# Nanobody substitutions against a CENP-V/GFA domain protein

The target was a CENP-V/GFA domain-containing protein from Alphaproteobacteria.

Target sequence: MSDSTIHSGGCNCGALRLEARGAPKRVGLCHCQTCRRQSGSAYSAFVVWDRDRVTISGPAHMWRAATEQRHFCPNCGAPVFALDGGPEIEVRLGCLDAAPSGLVPGYELWVGRREHWAVPVEHAAQYPRNRDDGGSPPLSDPVQ

Starting nanobody, numbered sequentially along the chain: EVQLVESGGGLVQAGGSLRLSCVASGITIGDGFFAWYRQPPGNERDWVATIFDGGTKYADSVKGRFTVSRDNAKNTLYLQMNSLEPEDTATYYCWDILRSIWGQGTLVTVSS

Folding the sequences together gives this model.
């Protein structure tokens, strides 16, 4: 337990909150269709922690996507985190209270869907689809 | 008040079996998102298994030996542990993933 840093965040209305303890495992961008639609943005930035490092409080509704459950505040609609049944949690970077957060994406997913005006994050690994690292299931895009 | 209470731990010989229970009060287990974790003596807590509306998932170290299930009539989660090994020795916790609520834990000791 060497890192005592706390990353706090939540939805717009304050009803759904979370605290993540310590450094995240990884930070990424996803350009997949599901992430675009759920965020209402050209891409989603997300931060991954071990689930047991994150305390969640308040109400969350869920939508079950192809490979994970995406949780959002039922009062204000903000998407906050996603779970896939594994030991990790994906937190929407935009929900962190600190802006700028100081967190830098180390990879981008579904890069073939990146808007032509968006510049790839320097030094971030560029994946055509999800990460192929043998870990927790990545974000997926079931677009037919 | 929401509580999760584990029971069923104890001393068992290697190769044996044990069934852990986690009784919930103040919340309904239902089709919710619950996990079993374990903390070996002197070590970090490790994920063991998850049960949720989409099914079940298991850590590689227990796959094929452990089965998580629930009985909604009894508002209880179970962890069936078969072919136990000394490395399975730990305090086992059930956990409400969405509410971040832990049980008190139940100790399992597997002797060689």
């Amino acid at each position: 337990m060497s890192d005592s840093t706390i990353h706090s965040g939540g939805c717009n209305c304050g009803a759904l909150r979370l605290e993540a303890r310590g450094a995240p495992k990884r930070v990424g961008l996803c350009h997949c269709q599901t992430c675009r639609r759920q965020s209402g943005s050209a891409y989603s930035a997300f931060v991954v922690w071990d689930r047991d490092r994150v305390t969640i409080s308040g109400p969350a509704h869920m939508w079950r996507a192809a490979t994970e459950q995406r949780h959002f505040c039922p009062n204000c609609g903000a998407p906050v985190f996603a779970l896939d049944g594994g030991p990790e949690i994906e937190v929407r970077l935009g929900c962190l209270d600190a802006a700028p957060s100081g967190l830098v994406p180390g990879y981008e997913l579904w890069v073939g869907r990146r808007e032509h005006w968006a510049v790839p994050v320097e030094h971030a690994a560029q994946y055509p689809r999800n990460r192929d690292d043998g870990g927790s299931p990545p974000l997926s895009d079931p677009v037919q | 008040e929401v509580q999760l209470v584990e029971s069923g731990g104890g001393l068992v010989q290697a190769g044996g079996s044990l069934r852990l229970s986690c009784v919930a009060s103040g919340i309904t287990i239902g089709d919710g998102f619950f996990a079993w974790y374990r903390q070996p003596p002197g070590n970090e807590r490790d994920w063991v298994a998850t049960i949720f509306d989409g099914g079940t998932k298991y850590a590689d170290s227990v796959k094929g030996r452990f089965t998580v299930s629930r009985d909604n009539a009894k508002n209880t989660l179970y962890l069936q542990m078969n072919s136990l090994e000394p490395e399975d020795t730990a305090t086992y916790y059930c956990w409400d993933i969405l509410r971040s609520i832990w049980g008190q834990g139940t100790l399992v000791t597997v002797s060689s």

All structures and binding effects here were predicted by computation, not measured.

## Round 1: Phe33Met

The binder's Phe33, in CDR1, rested against target Gln69, Leu83 and Gly85. Relative to the starting design, Phe33Met seemed to favor complex formation in the prediction, and it became the reference. Methionine kept the Leu83 and Gly85 contacts; its flexible chain may fit there more easily than a rigid ring.

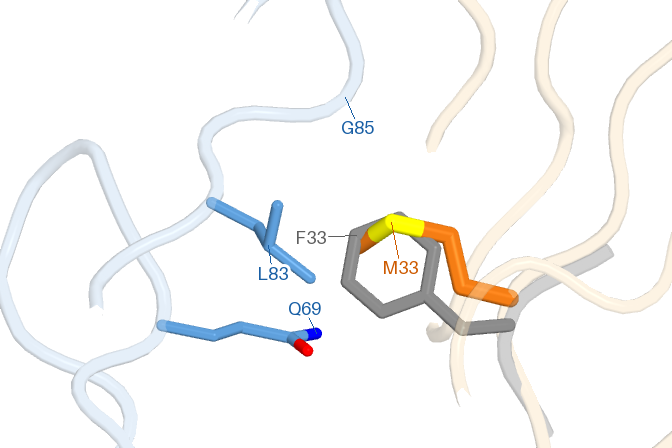
Phe33Met beside target Gln69, Leu83 and Gly85, with the old side chain gray, the new one orange and target residues blue. Here and below, any dashes link polar atoms that lie close in one sampled model; the text goes by what most predictions agree on, which may be fewer bonds.

## Round 2: Met33Thr/Ile97Thr/Leu98Tyr

Met33 touched target Leu83 and Gly85. In CDR3, Ile97 contacted target Arg51, including through a backbone hydrogen bond, and Leu98 met His71 and Phe81. Carrying these substitutions, the binder was predicted to bind far worse than the reference, which stayed. Thr97 and Tyr98 preserved their contacts, and Tyr98 added a hydrogen bond to the target's Ala60 backbone. Thr33 lost steady contact, making its shortness a possible cause.

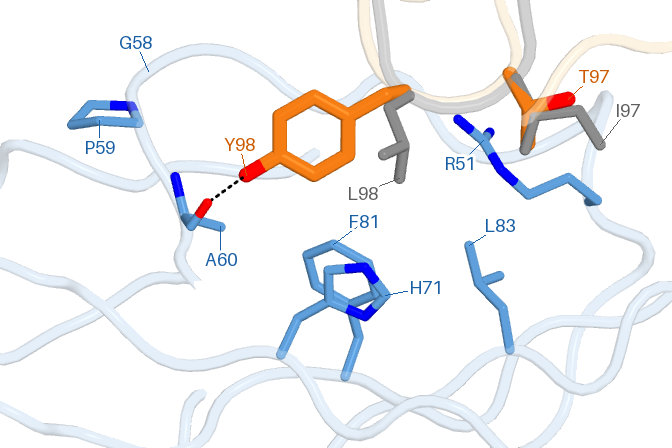
Leu98Tyr and Ile97Thr near target Arg51, Ala60, His71 and Phe81.

## Round 3: Thr50Ile/Asp53Ile

In CDR2, Thr50 hydrogen-bonded to the target's Gly85 backbone, and Asp53 formed a salt bridge with target Arg64. Following this pair, the binder was expected to bind much less tightly, so the reference stood. No reliable pose emerged. Isoleucine's side chain can make neither polar interaction, and either loss could have mattered.

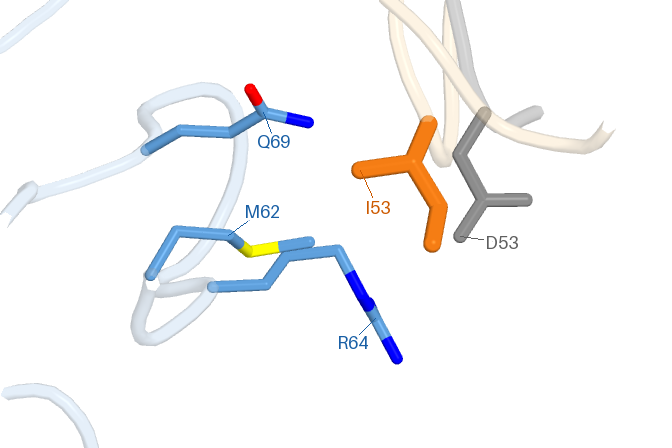
Asp53Ile near target Met62, Arg64 and Gln69.

## Round 4: Trp95Asp/Ile97Asp

Trp95, in CDR3, lay against target Arg51 and Asp52, while Ile97 also contacted Arg51. Relative to the reference, the pair seemed to strongly disfavor the modelled complex and was dropped. The binder's placement was uncertain. Two small carboxylates probably stripped away nonpolar surface and brought negative charge near target Asp52.

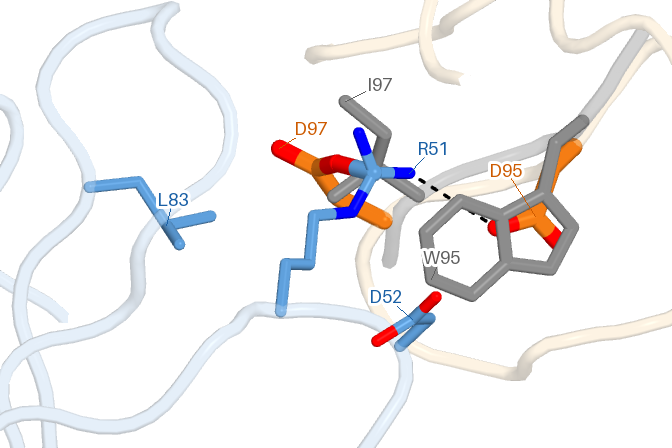
Ile97Asp and Trp95Asp near target Arg51 and Asp52.

## Round 5: Thr50Tyr/Lys57Ser/Trp95Gln

Thr50 and Lys57 hydrogen-bonded to the target backbone at Gly85 and Asp84, respectively, and Lys57 also paired with Asp84's charge. Trp95 covered target Arg51 and Asp52. Carrying all three substitutions, the binder fared far worse in predicted binding and was set aside. It had no dependable pose. Crowding by tyrosine, the missing lysine charge or the lost tryptophan ring could each have contributed.

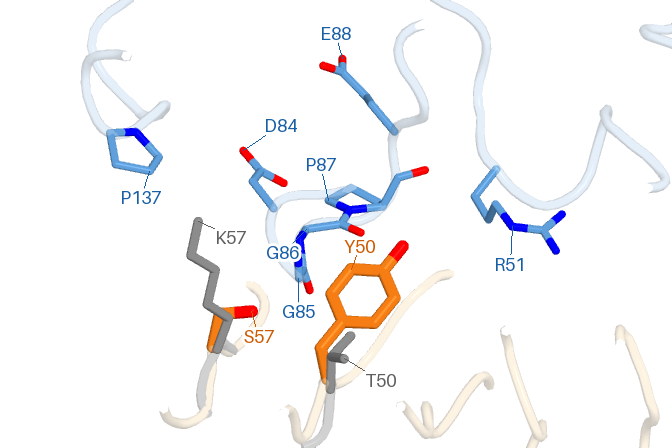
Thr50Tyr and Lys57Ser, overlaid on the reference pose, near target Asp84, Gly85 and Gly86.

## Round 6: Ser100Thr

Ser100, in CDR3, hydrogen-bonded to target Arg51. Following Ser100Thr, the binder was expected to bind about as tightly as the reference, so serine stayed. Threonine kept that bond, touched target Thr55 and hydrogen-bonded to the Ile56 backbone. Serine had done the same in the starting design, so the extra methyl apparently added little.

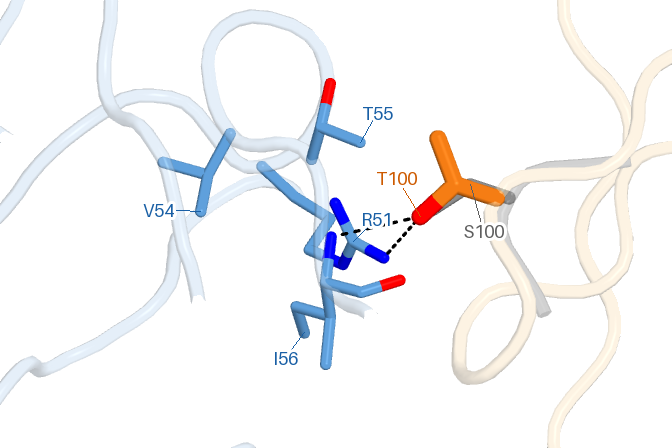
Ser100Thr near target Arg51, Thr55 and Ile56.

## Round 7: Gly54Leu/Ser100Glu

Gly54, in CDR2, had no consistent target contact, while Ser100 bonded to target Arg51. This pair seemed to favor complex formation in the model and became the new reference. Leu54 reached target Arg64, Thr67 and Glu68. Glu100 formed a salt bridge with Arg51, touched Thr55 and hydrogen-bonded to the Ile56 backbone. Added packing and complementary charge may both have helped.

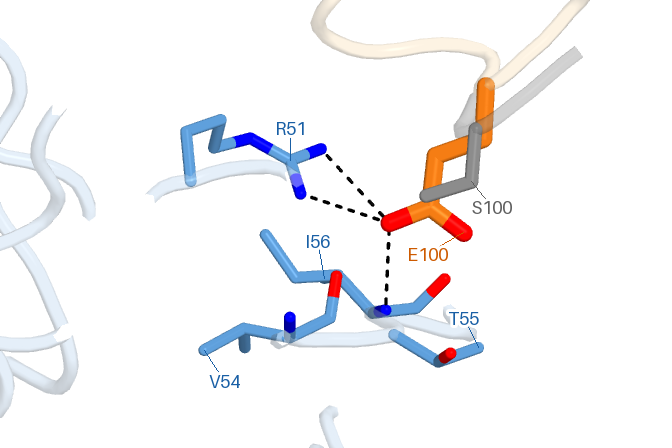
Ser100Glu near target Arg51, Thr55 and Ile56.

## Round 8: Glu100Arg

Glu100 paired with target Arg51 and contacted Thr55 and Ile56. Carrying Glu100Arg, the binder was predicted to bind far worse, and glutamate was retained. Arginine hydrogen-bonded to target Thr55 and the Asp52 backbone, but sat close to target Arg21 and Arg51. Replacing attraction with repulsion likely outweighed those bonds.

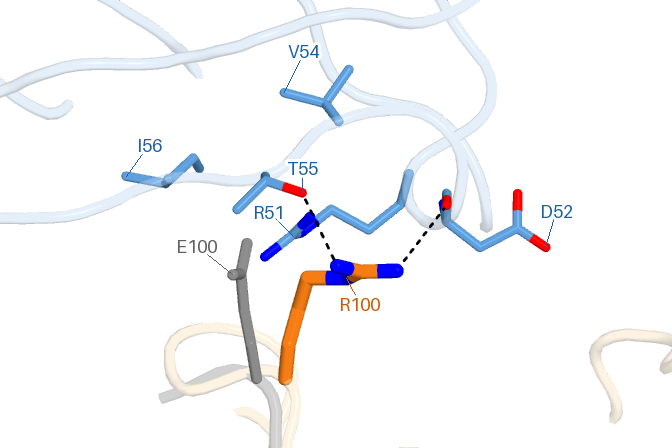
Glu100Arg near target Arg51, Asp52 and Thr55.

## Round 9: Met33Trp/Glu100Ile

Met33 now touched target Gln69 and Leu83, and Glu100 bridged to target Arg51. Following these substitutions, computed binding was much weaker, leaving the reference unchanged. The complex could not be placed with confidence. Tryptophan may have been too bulky, and isoleucine could not supply the salt bridge.

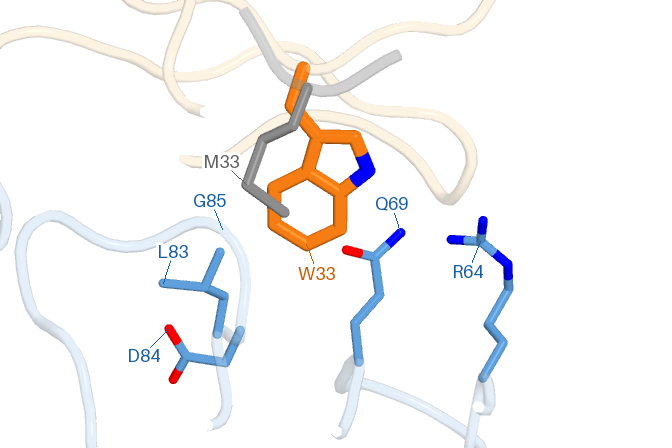
Met33Trp near target Gln69, Leu83 and Gly85.

## Round 10: Phe34Tyr/Phe52Trp/Asp53Tyr

Phe34 had no steady target contact. Phe52 lay against target Asp84 and Gly85, while Asp53 paired with Arg64 and hydrogen-bonded to Gln69. Relative to the reference, the trio seemed to favor the predicted complex, and all three were carried forward.

Trp52 extended its contacts to target Glu68 and Gln69. Tyr53 rested against Arg64 and Gln69 and hydrogen-bonded to the Ala65 and Glu68 backbones, while the binder's Asp31 took over the Arg64 salt bridge. Tyr34 still made no steady contact. Broader aromatic coverage plausibly offset contacts lost by the binder's Leu54 and Leu98, though no substitution was tested alone.

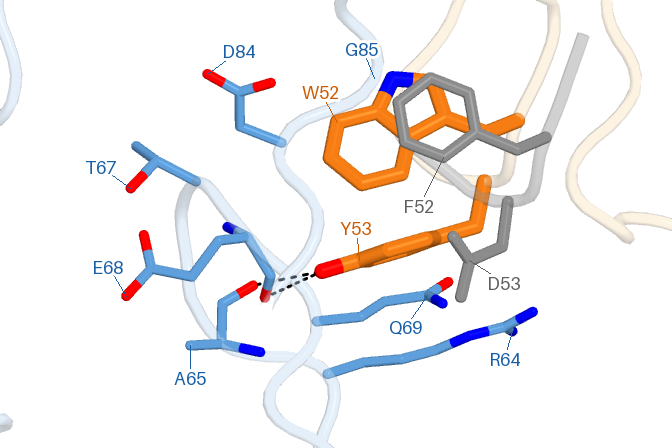
Phe52Trp and Asp53Tyr near target Arg64, Ala65, Glu68 and Gln69.

## Round 11: Leu54Ile/Glu100Ile

Leu54 touched target Thr67, and Glu100 engaged Arg51, Thr55 and Ile56. Carrying this pair, the binder was modelled to bind far worse than the reference, which remained. Ile54 still met Thr67, but Ile100 kept only Thr55. The lost salt bridge and hydrogen bond were the likelier explanation.

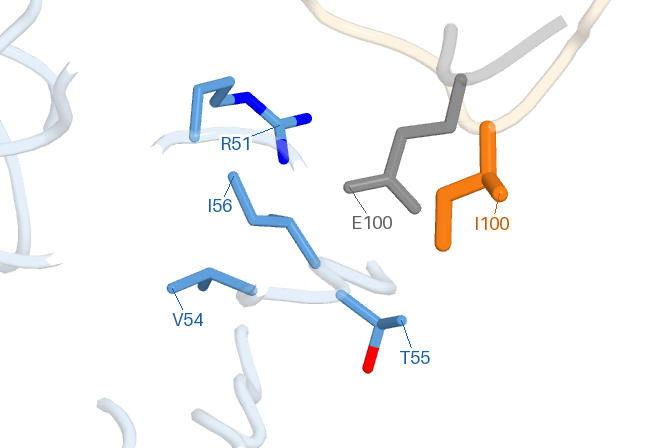
Glu100Ile near target Arg51, Thr55 and Ile56.

## Round 12: Tyr53Glu/Glu100Asp

Tyr53 contacted target Arg64, Ala65, Glu68 and Gln69, while Glu100 bridged to Arg51. Following both substitutions, the binder was expected to hold the target much less tightly, and neither was kept. Glu53 paired with Arg64, but tyrosine's backbone hydrogen bonds and the salt bridge from binder Asp31 disappeared. Asp100 only grazed target Thr55, suggesting that a negative charge here also needs reach.

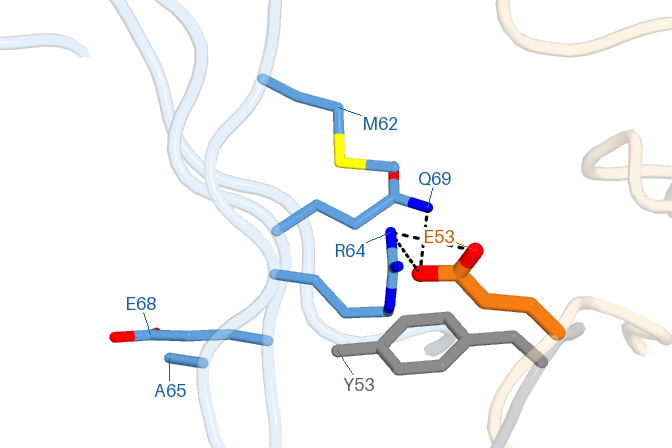
Tyr53Glu near target Arg64, Ala65, Glu68 and Gln69.

## Round 13: Ile97Thr

Ile97 leaned on target Arg51 and hydrogen-bonded to it through its own backbone. Ile97Thr seemed to leave predicted complex formation essentially unaffected, so the reference stayed. Threonine has a similar branched shape and preserved both interactions. This suggested that round 2's decline came from its other substitutions.

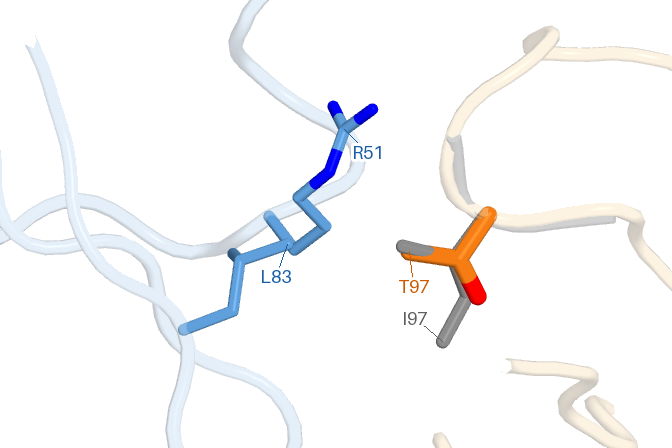
Ile97Thr near target Arg51 and Leu83.

## Round 14: Trp95Arg

Trp95 lay across target Arg51 and Asp52. Carrying Trp95Arg, the binder was predicted to bind far worse, and tryptophan stayed. Arginine gained a salt bridge with Asp52 but put positive charge beside Arg51, and the binder's Glu100 lost its packing contacts. Repulsion may have contributed, but aspartate and glutamine also appeared here in much poorer designs, pointing to the missing ring as a shared cause.

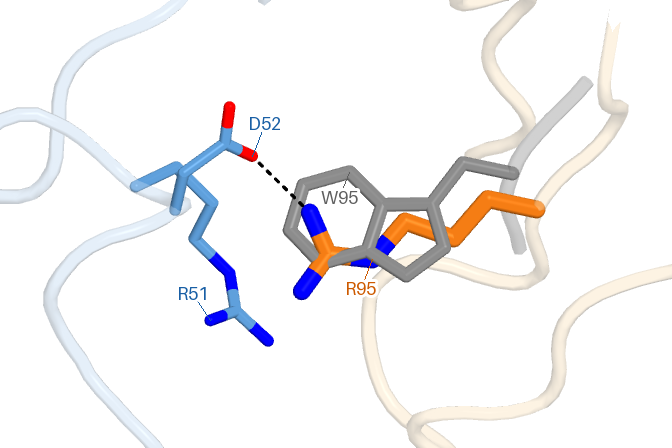
Trp95Arg near target Arg51 and Asp52.

## Round 15: Trp52Met/Tyr53Glu/Leu54Ala

Trp52 spanned target Glu68, Gln69, Asp84 and Gly85, Tyr53 engaged the loop following Arg64, and Leu54 touched Thr67. Following these substitutions, predicted binding was much weaker, and the reference held. Met52 retained only Asp84 and Gly85, and Ala54 hardly reached the target. Glu53 again paired with Arg64 in place of binder Asp31. The smaller side chains probably covered too little surface.

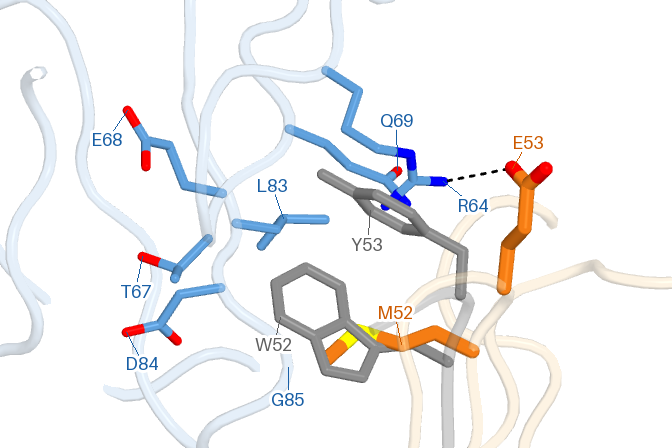
Trp52Met and Tyr53Glu near target Arg64, Glu68, Gln69 and Asp84.

## The final design and what the target wants

The best design came from round 10 and carried Phe33Met/Phe34Tyr/Phe52Trp/Asp53Tyr/Gly54Leu/Ser100Glu. It was predicted to bind far better than the start, with a confidently modelled interface.

Final sequence: EVQLVESGGGLVQAGGSLRLSCVASGITIGDGMYAWYRQPPGNERDWVATIWYLGTKYADSVKGRFTVSRDNAKNTLYLQMNSLEPEDTATYYCWDILREIWGQGTLVTVSS

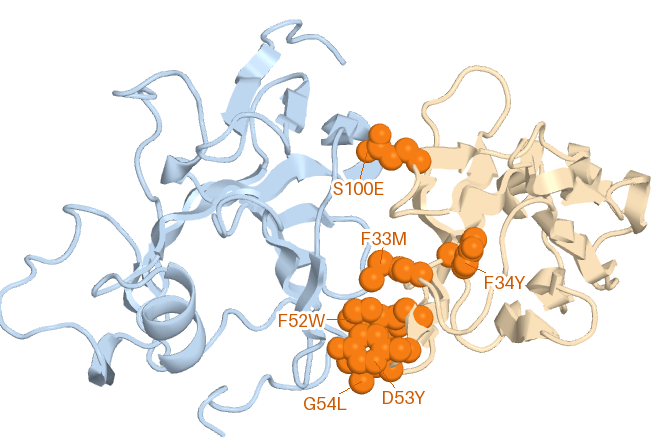
The final complex, with the target pale blue, the binder pale orange and substituted side chains as orange spheres.

Around target Arg51, the predictions favor the broad ring of binder Trp95 and the long, acidic Glu100, with either isoleucine or threonine at 97. Along the target's Arg64 to Gln69 stretch, they favor the aromatic pair Trp52 and Tyr53, flanked by Leu54, with Asp31 supplying the salt bridge. Flexible Met33 suits target Leu83.

The favored designs also kept polar Thr50 and Lys57 bonded to the target backbone at Gly85 and Asp84. Framework residues Tyr37, Glu44 and Trp47 met target Asp52, Arg53 and Pro87, respectively, but were never varied.

The predictions argue most directly against arginine at binder positions 95 and 100, beside target Arg51. Less certainly, because these changes came in combinations, they discourage isoleucine or aspartate at 100, threonine or tryptophan at 33, replacing Thr50, and shrinking the side chains at 52 to 54.